Biochemist: The starting design is a nanobody against a DUF2147 domain-containing protein from Sphingomonadaceae.

Target: MRRLAALALLLAATPAAAQGPVAPPDPVFGTWANPKHSIEVRTALCGADLCGAIVAASPQAEQDARDAGIDRLIGIELLRDYRKTGDARWSGTVFVPDMGRSFTSRIVQVSPNLLRISGCILGGLICKSQDWTRV

Starting nanobody: QVQLVESGGGLVQPGGSLRLSCAASGFEFRFAYMNWYRQVPGQGLEWVTSITLSGSTKYADSVKGRFTVSRDNPKSTVSLQMNSLKPEDTGVYYCMAQDIELGTEPHWGQGTQVTVSS

Here is the predicted structure of the unmutated complex.
């Protein structure tokens, strides 16, 4: 009896290699709201670094941005090229859209739901922090 | 549905060049972090290069100065120019996207083979 081998090809296994590599889960990845809950930033890998961009903004934040000459908040990369400097700590650059400027910045994950983001001047001597909460 | 399709792989002699391309569809390309990875025979998957939403590029030490990544947002493509190729660059090259609107889960292409051999 002929050629039953051809039907076995219909049960092709899912290709394991098609999934590719996934960065290890790190609690820093997620969506984070600023203290006023007017902006949400989603953190992501950019190579081996941590980056983040705005994914949601309140109507008031959008209007304030337009008044400052910023046409759209969504997609602006606020968190740029943070390198891990220790357990739950990163150092990189924060972009401030209404100033059109970047600042040296540190990120510390204080708890699973709380991310402390600091902007610094004078080589890190003067810093201001905001506590961002997981959404 | 998200799709990434790599092309441009092939056989090349040491010292030669190749240009890889990755065509993307099913998402807003300008909102994606784009990456190249490679699977080298006998080794795990290795990160090669990234290009961010703001256009910043990063390279693995093993390819700095030889490889150049670029993106064309209107055409929804990312390209990898590979110069001065070495036998150690042999592998399957994968395009990977992390789209911030869809939630940063990686999306992978099927890969393209690059072989550097005499």
């Amino acid at each position: 009896m002929r050629r039953l081998a051809a039907l076995a090809l219909l049960l092709a296994a899912t290709p394991a290699a098609a999934q590719g590599p996934v960065a290890p889960p790190d609690p820093v990845f997620g969506t984070w709201a600023n203290p006023k809950h007017s902006i949400e930033v989603r953190t992501a890998l950019c190579g081996a670094d941590l980056c983040g961009a705005i994914v949601a903004a309140s109507p008031q934040a959008e209007q304030d941005a337009r008044d400052a000459g910023i046409d759209r908040l969504i997609g602006i990369e606020l968190l740029r090229d943070y390198r891990k400097t220790g357990d739950a700590r990163w150092s990189g650059t924060v972009f401030v859209p209404d100033m059109g400027r970047s600042f040296t910045s540190r990120i510390v994950q204080v708890s699973p739901n709380l991310l402390r983001i600091s902007g610094c001047i004078l080589g890190g001597l003067i810093c201001k922090s905001q506590d961002w909460t997981r959404v | 549905q998200v799709q990434l399709v790599e092309s441009g792989g092939g056989l090349v002699q040491p010292g030669g060049s190749l240009r890889l391309s990755c065509a993307a569809s099913g998402f807003e390309f300008r909102f994606a972090y784009m990456n190249w990875y490679r699977q080298v025979p006998g080794q795990g998957l290795e990160w090669v290069t990234s290009i961010t939403l703001s256009g910043s590029t990063k390279y693995a030490d093993s390819v700095k100065g030889r490889f150049t990544v670029s993106r064309d947002n209107p055409k929804s493509t990312v390209s990898l120019q590979m110069n001065s190729l070495k036998p150690e660059d042999t592998g399957v090259y994968y395009c990977m996207a992390q789209d911030i609107e869809l939630g940063t889960e990686p999306h992978w292409g099927q890969g393209t083979q690059v072989t550097v051999s005499s």

How does it sit?

Structural biologist: All structures and binding outcomes here are computed, and none has been measured. Numbering is sequential along each chain, not an antibody scheme. In CDR1, Tyr33 lies against target Ala44, Cys46 and Cys51 and hydrogen-bonds to Glu77. In CDR2, Lys58 forms salt bridges with target Asp49 and Asp81. CDR3 meets target Arg42 and Val55, while framework residues cover the loop around target Pro21.

Biochemist: Does p.Glu101Asp, in CDR3, tend to improve or spoil binding?

Structural biologist: It tends to spoil predicted binding. Glu101 only grazes target Arg42, yet shortening it while keeping the charge leaves no reliable pose. So faint a contact does not explain the loss.

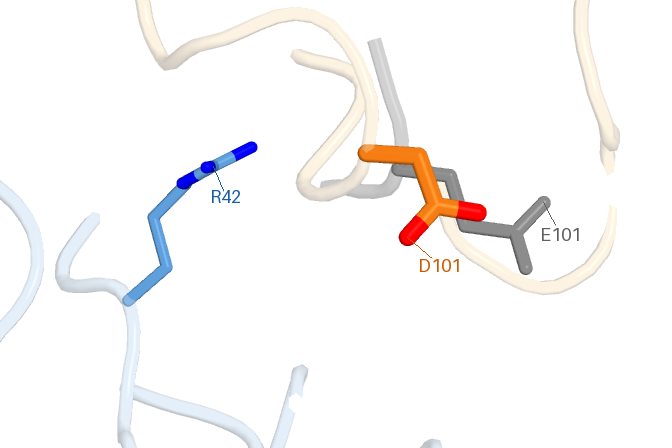
The mutation p.Glu101Asp near target Arg42, with the old side chain gray, the new one orange and target residues blue. In every panel, a dashed line is a polar contact in that particular model; some don't hold up in repeat predictions, and the text doesn't count them.

Biochemist: Does p.Pro106Tyr, also in CDR3, strengthen binding?

Structural biologist: No, predicted binding stays about the same. Pro106 has no consistent contact, and the tyrosine reaches target Ala23, apparently to little effect. The starting design remains the baseline.

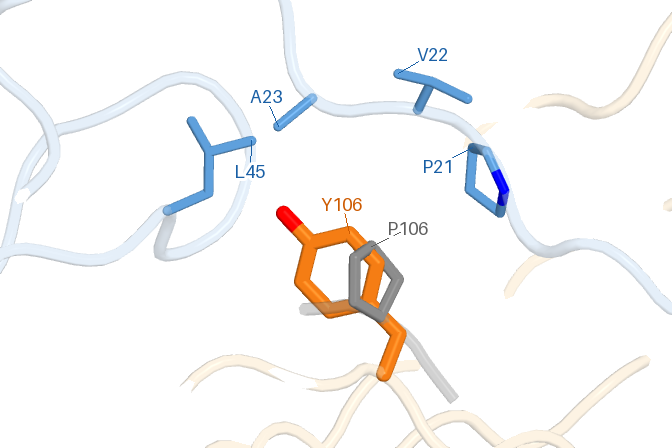
The mutation p.Pro106Tyr with target Pro21, Val22, Ala23 and Leu45.

Biochemist: Is p.Ser50Asp, in CDR2, enhancing, neutral or detrimental?

Structural biologist: Strongly enhancing for predicted affinity. Like serine, aspartate hydrogen-bonds to the backbone of target Gly47, but it also nestles against that residue. Nearby, binder Leu53 and Ser54 gain contacts with target Glu77, and binder Ser56 bonds to target Asp81, though some packing is lost elsewhere, including on target Gly20 and Pro21. The carboxylate may seat CDR2 better. This design becomes the baseline.

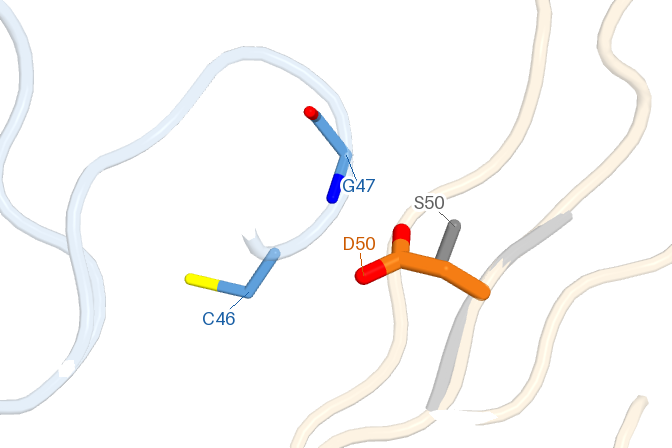
The mutation p.Ser50Asp with target Cys46 and Gly47, the old binder overlaid on the new pose.

Biochemist: Do p.Asn35Ala in CDR1 and p.Ile100Leu in CDR3 together help or hurt?

Structural biologist: They hurt predicted binding badly. In the baseline, Asn35 just brushes target Gly47, while Ile100 rests on target Ala53 and Val55 and bonds through its backbone to Arg42. The variant has no dependable pose. Leucine's different branching may fit that strand surface poorly, but either mutation could be responsible.

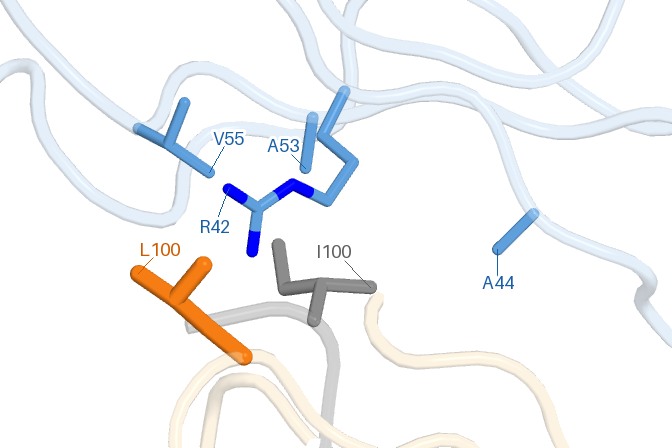
The mutation p.Ile100Leu, overlaid on the baseline pose, with target Arg42, Ala44, Ala53 and Val55.

Biochemist: Does p.Lys58Leu, in CDR2, tighten binding?

Structural biologist: No, predicted binding gets much weaker, with no convincing pose. Lys58 lies along target Asp49, forms a salt bridge with Asp81 and hydrogen-bonds to the Cys46 backbone. Leucine can supply neither the charge nor the bond, which probably matters in so acidic a spot.

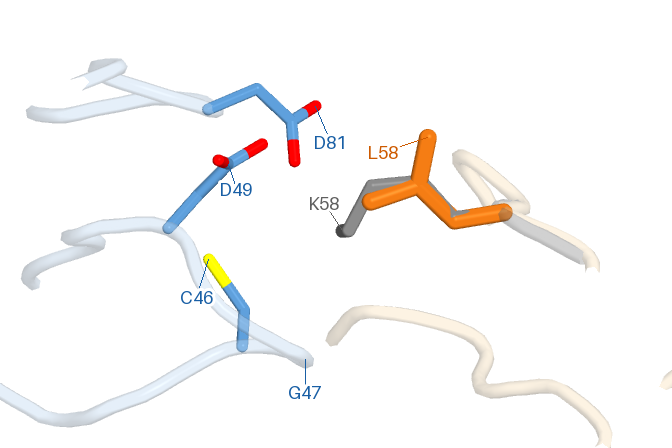
The mutation p.Lys58Leu, overlaid on the baseline pose, with target Cys46, Gly47, Asp49 and Asp81.

Biochemist: How would you classify p.Ser56Asn, in the same loop?

Structural biologist: Neutral in the prediction. Both small polar side chains hydrogen-bond to target Asp81, so they seem to do the same job. The baseline keeps serine.

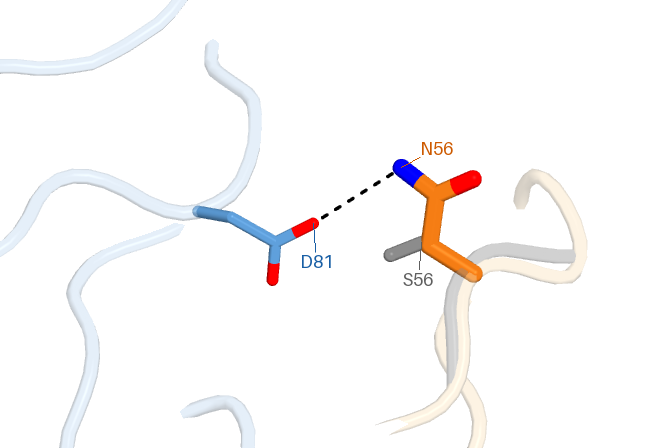
The mutation p.Ser56Asn beside target Asp81.

Biochemist: Does p.Tyr33Gly with p.Ile100Thr tend to improve or spoil binding?

Structural biologist: It spoils predicted binding severely, and no trustworthy pose emerges. Glycine removes the ring covering target Ala44, Cys46 and Cys51, and the hydroxyl that bonds to Glu77. Threonine puts a smaller, polar group where Ile100 meets target Ala53 and Val55. Both losses could matter, and this design cannot separate them.

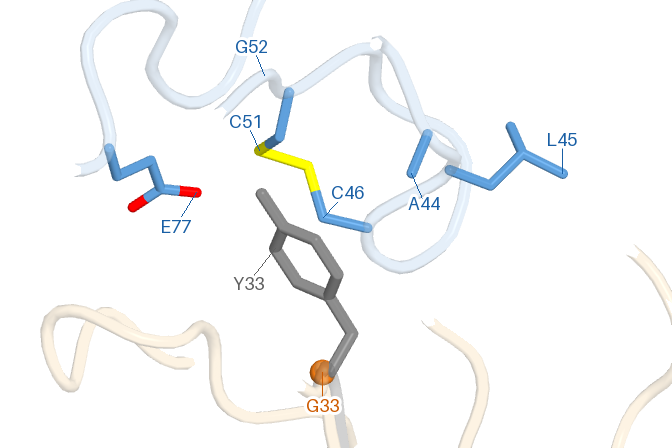
The mutation p.Tyr33Gly, overlaid on the baseline pose, with target Ala44, Leu45, Cys46, Cys51, Gly52 and Glu77.

Biochemist: Does p.Ile100Val alone strengthen binding?

Structural biologist: No, predicted binding gets weaker. Valine touches target Arg42, but loses isoleucine's backbone bond to it and the packing on target Ala53 and Val55. Being one carbon shorter, it probably cannot fill the same space.

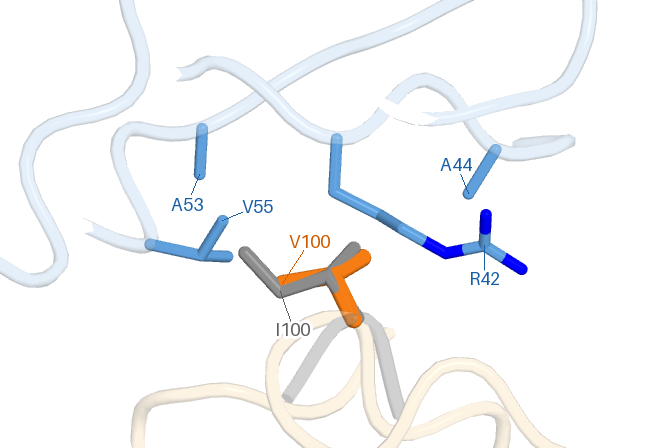
The mutation p.Ile100Val with target Arg42, Ala44, Ala53 and Val55.

Biochemist: Is p.Lys58Arg enhancing, neutral or detrimental?

Structural biologist: Highly detrimental to predicted affinity, and the pose becomes uncertain. Arginine keeps the charge, but its broad guanidinium may not fit where lysine's compact amine reaches the target's Cys46 backbone and Asp81. Together with the leucine result, this suggests the site needs lysine's shape as well as its charge.

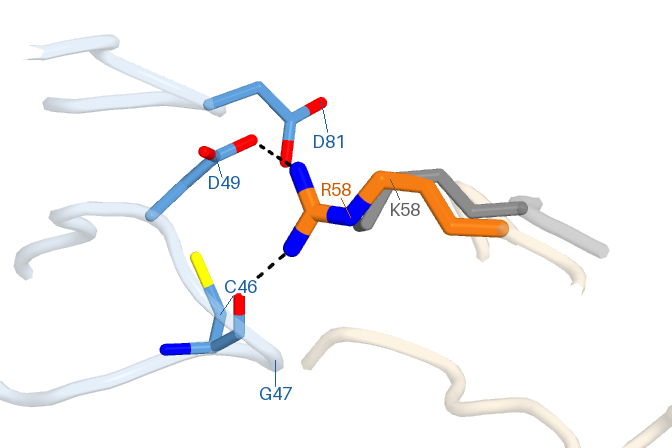
The mutation p.Lys58Arg with target Cys46, Gly47, Asp49 and Asp81.

Biochemist: Do p.Ser56Val and p.Ile100Gln together improve or spoil binding?

Structural biologist: They spoil it greatly in the prediction, leaving no credible pose. Valine cannot make serine's hydrogen bond to target Asp81, and glutamine brings a polar amide to nonpolar target Ala53 and Val55. Either mismatch might account for it.

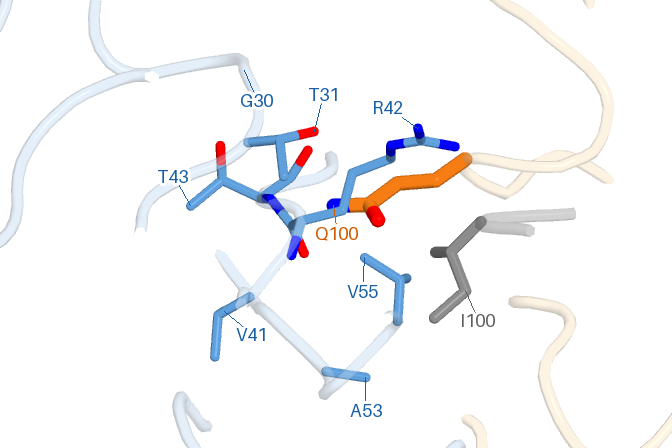
The mutation p.Ile100Gln, overlaid on the baseline pose, with target residues including Arg42, Ala53 and Val55.

Biochemist: Does p.Asp50Ser with p.Thr104Asp, in CDR3, strengthen binding?

Structural biologist: No, predicted binding is far weaker, with no settled pose. The first mutation undoes the aspartate's close fit against target Gly47. The second puts a charge where Thr104 touches nonpolar target Ala44. Their shares cannot be told apart here.

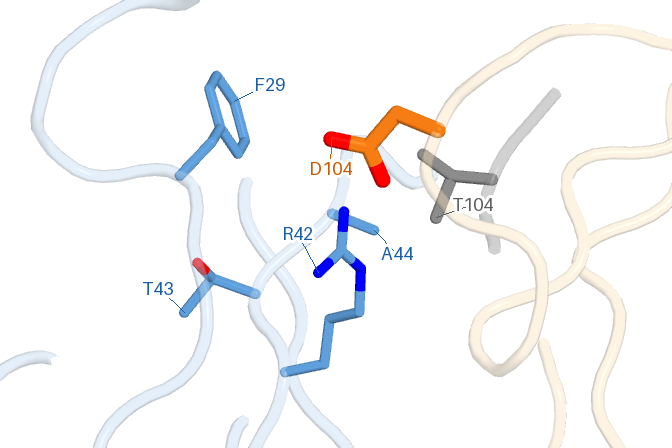
The mutation p.Thr104Asp with target Phe29, Arg42, Thr43 and Ala44.

Biochemist: How would you classify p.Glu101Asp and p.Pro106Tyr together, on the Asp50 baseline?

Structural biologist: Strongly enhancing for predicted affinity. Position 101 bonds through its backbone to target Arg42 before and after, and neither residue at 106 holds a lasting contact. The differences lie elsewhere in CDR3. Gln98 now lies against target Ala44 and bonds to the Leu45 backbone. Ile100 trades packing on target Ala53 for Arg42, and Thr104 leaves target Ala44.

The pair may reshape the loop. Neither mutation helps alone in the starting design, so the gain could depend on their pairing, on Asp50, or on both. This design is the new baseline.

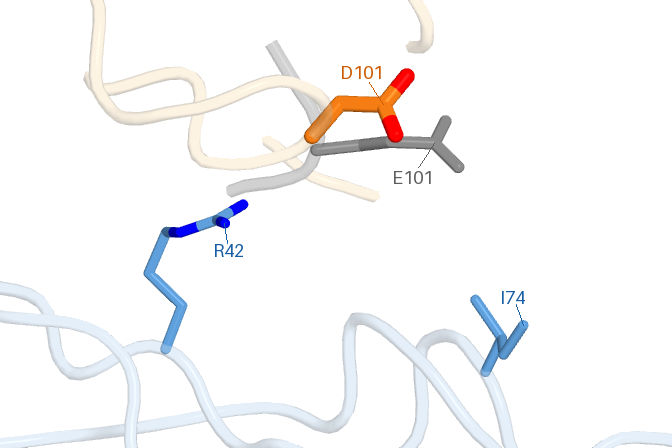
The mutation p.Glu101Asp with target Arg42 and Ile74.

Biochemist: Does p.Asp50Pro tend to help or hurt?

Structural biologist: It hurts predicted binding greatly. Proline touches target Cys46 and Gly47 but lacks aspartate's hydrogen bond to the Gly47 backbone, and the nanobody shifts. Binder Thr52 gains target Glu77 and binder Tyr106 reaches target Pro25, but CDR1 loses its bonds to target Ile74 and Glu77 and its packing on Gly75. Packing at position 50 seems insufficient without the polar anchor.

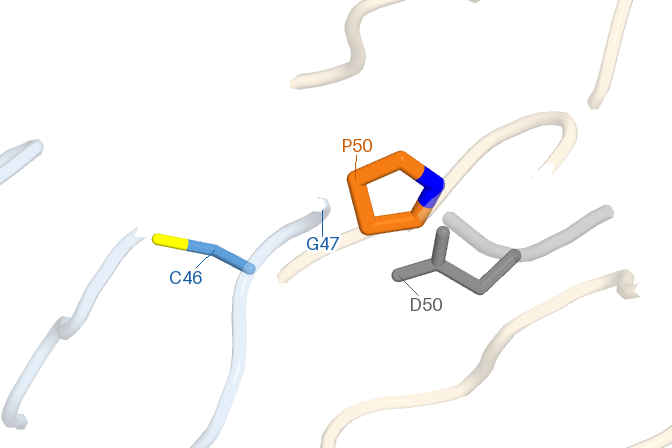
The mutation p.Asp50Pro with target Cys46 and Gly47.

Biochemist: Do p.Tyr33Glu and p.Ile100Leu together tighten binding?

Structural biologist: No, predicted binding gets much weaker, and no reliable pose remains. Glutamate replaces the ring over target Ala44, Cys46 and Cys51 with a charge that could repel target Glu77. Leucine may disturb Ile100's fit against target Arg42 and Val55. Again, neither effect is isolated.

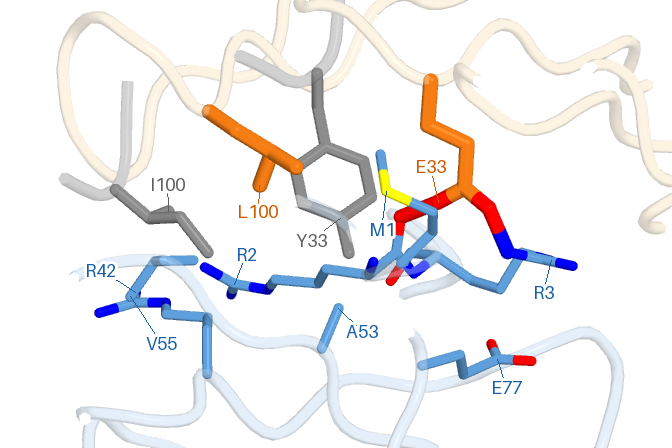
The mutations p.Tyr33Glu and p.Ile100Leu with target residues including Arg42, Ala53, Val55 and Glu77.

Biochemist: Is p.Gln98Arg, in CDR3, enhancing, neutral or detrimental?

Structural biologist: Severely detrimental in the prediction, with no convincing pose. Gln98 fits against target Ala44 and Leu45 and hydrogen-bonds to the latter's backbone. Arginine is longer and charged, and probably cannot sit that close to the strand.

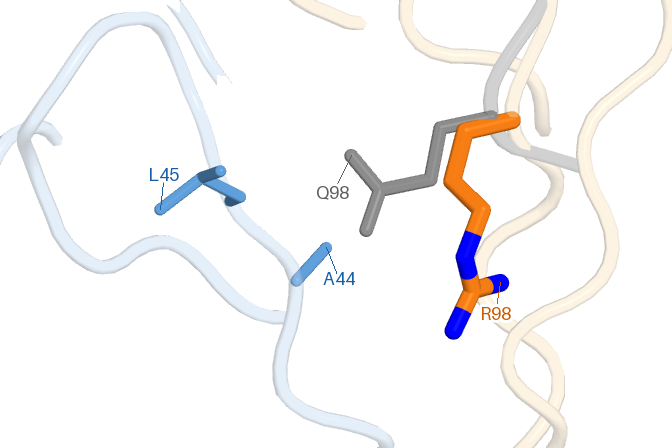
The mutation p.Gln98Arg, overlaid on the baseline pose, with target Ala44 and Leu45.

Biochemist: Does p.Asp50Ser by itself improve or spoil binding?

Structural biologist: It spoils predicted binding badly, leaving the pose in doubt. Asp50 presses against target Cys46 and bonds to the Gly47 backbone. Serine makes such a bond in the starting design, so aspartate's extra bulk or charge probably matters too.

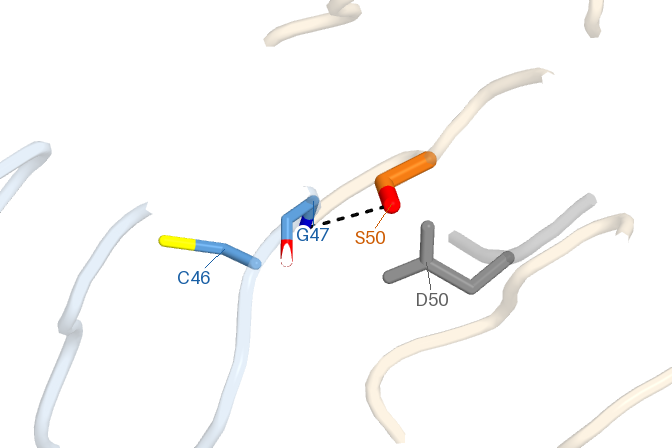
The mutation p.Asp50Ser with target Cys46 and Gly47.

Biochemist: Does p.Arg30Asp, in CDR1, strengthen binding?

Structural biologist: No, predicted binding is far weaker, with no dependable pose. Binder Arg30 sits near target Arg72, so reversing its charge looks attractive. But it also lies against that arginine and hydrogen-bonds to the backbone of target Ile74. Short aspartate probably cannot replace those contacts.

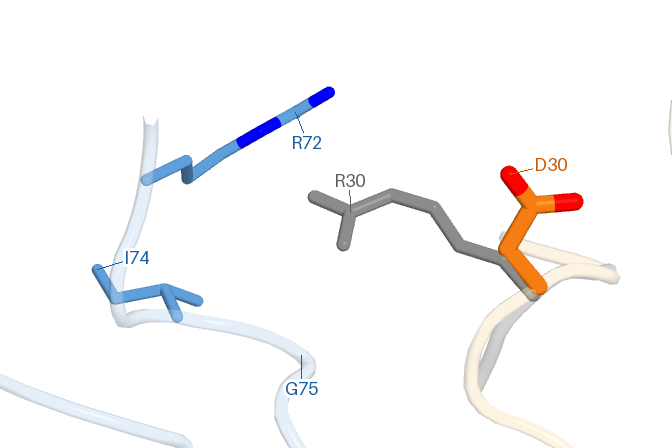
The mutation p.Arg30Asp, overlaid on the baseline pose, with target Arg72, Ile74 and Gly75.

Biochemist: Which design comes out best overall?

Structural biologist: The one carrying p.Ser50Asp, p.Glu101Asp and p.Pro106Tyr. Its modelled interface is confident, and it is predicted to bind far better than the start.

Final nanobody: QVQLVESGGGLVQPGGSLRLSCAASGFEFRFAYMNWYRQVPGQGLEWVTDITLSGSTKYADSVKGRFTVSRDNPKSTVSLQMNSLKPEDTGVYYCMAQDIDLGTEYHWGQGTQVTVSS

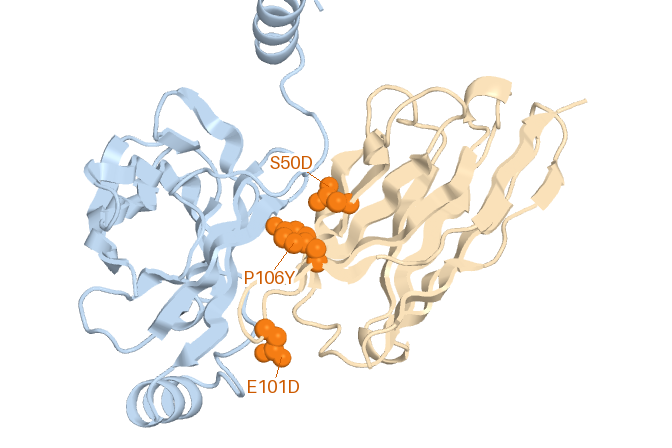
The whole final complex, with the target pale blue, the binder pale orange and side chains that differ from the start as orange spheres.

Biochemist: What does this target want from a binder?

Structural biologist: The predictions favor a close fit along the target's stretch from Arg42 to Gly47, with hydrogen bonds to its backbone. On the binder, that means aspartate at 50 for target Gly47, glutamine at 98 for target Leu45, and isoleucine at 100 for target Arg42 and Val55. Binder Tyr33 covers target Ala44, Cys46 and Cys51, though it is never mutated alone.

For the target's acidic patch at Asp49 and Asp81, they favor lysine at binder position 58 and a small hydrogen-bond donor, serine or asparagine, at 56. Binder Arg30 suits the target loop around Ile74 despite the like charge nearby. Binder Asp101 and Tyr106 are favored as a pair alongside Asp50, perhaps for loop shape.

The predictions disfavor serine or proline at 50, leucine at 58, arginine at 98 and aspartate at 30. Even the conservative p.Lys58Arg and p.Ile100Val weaken modelled binding, so shape and reach appear to matter here as well as charge and hydrophobicity.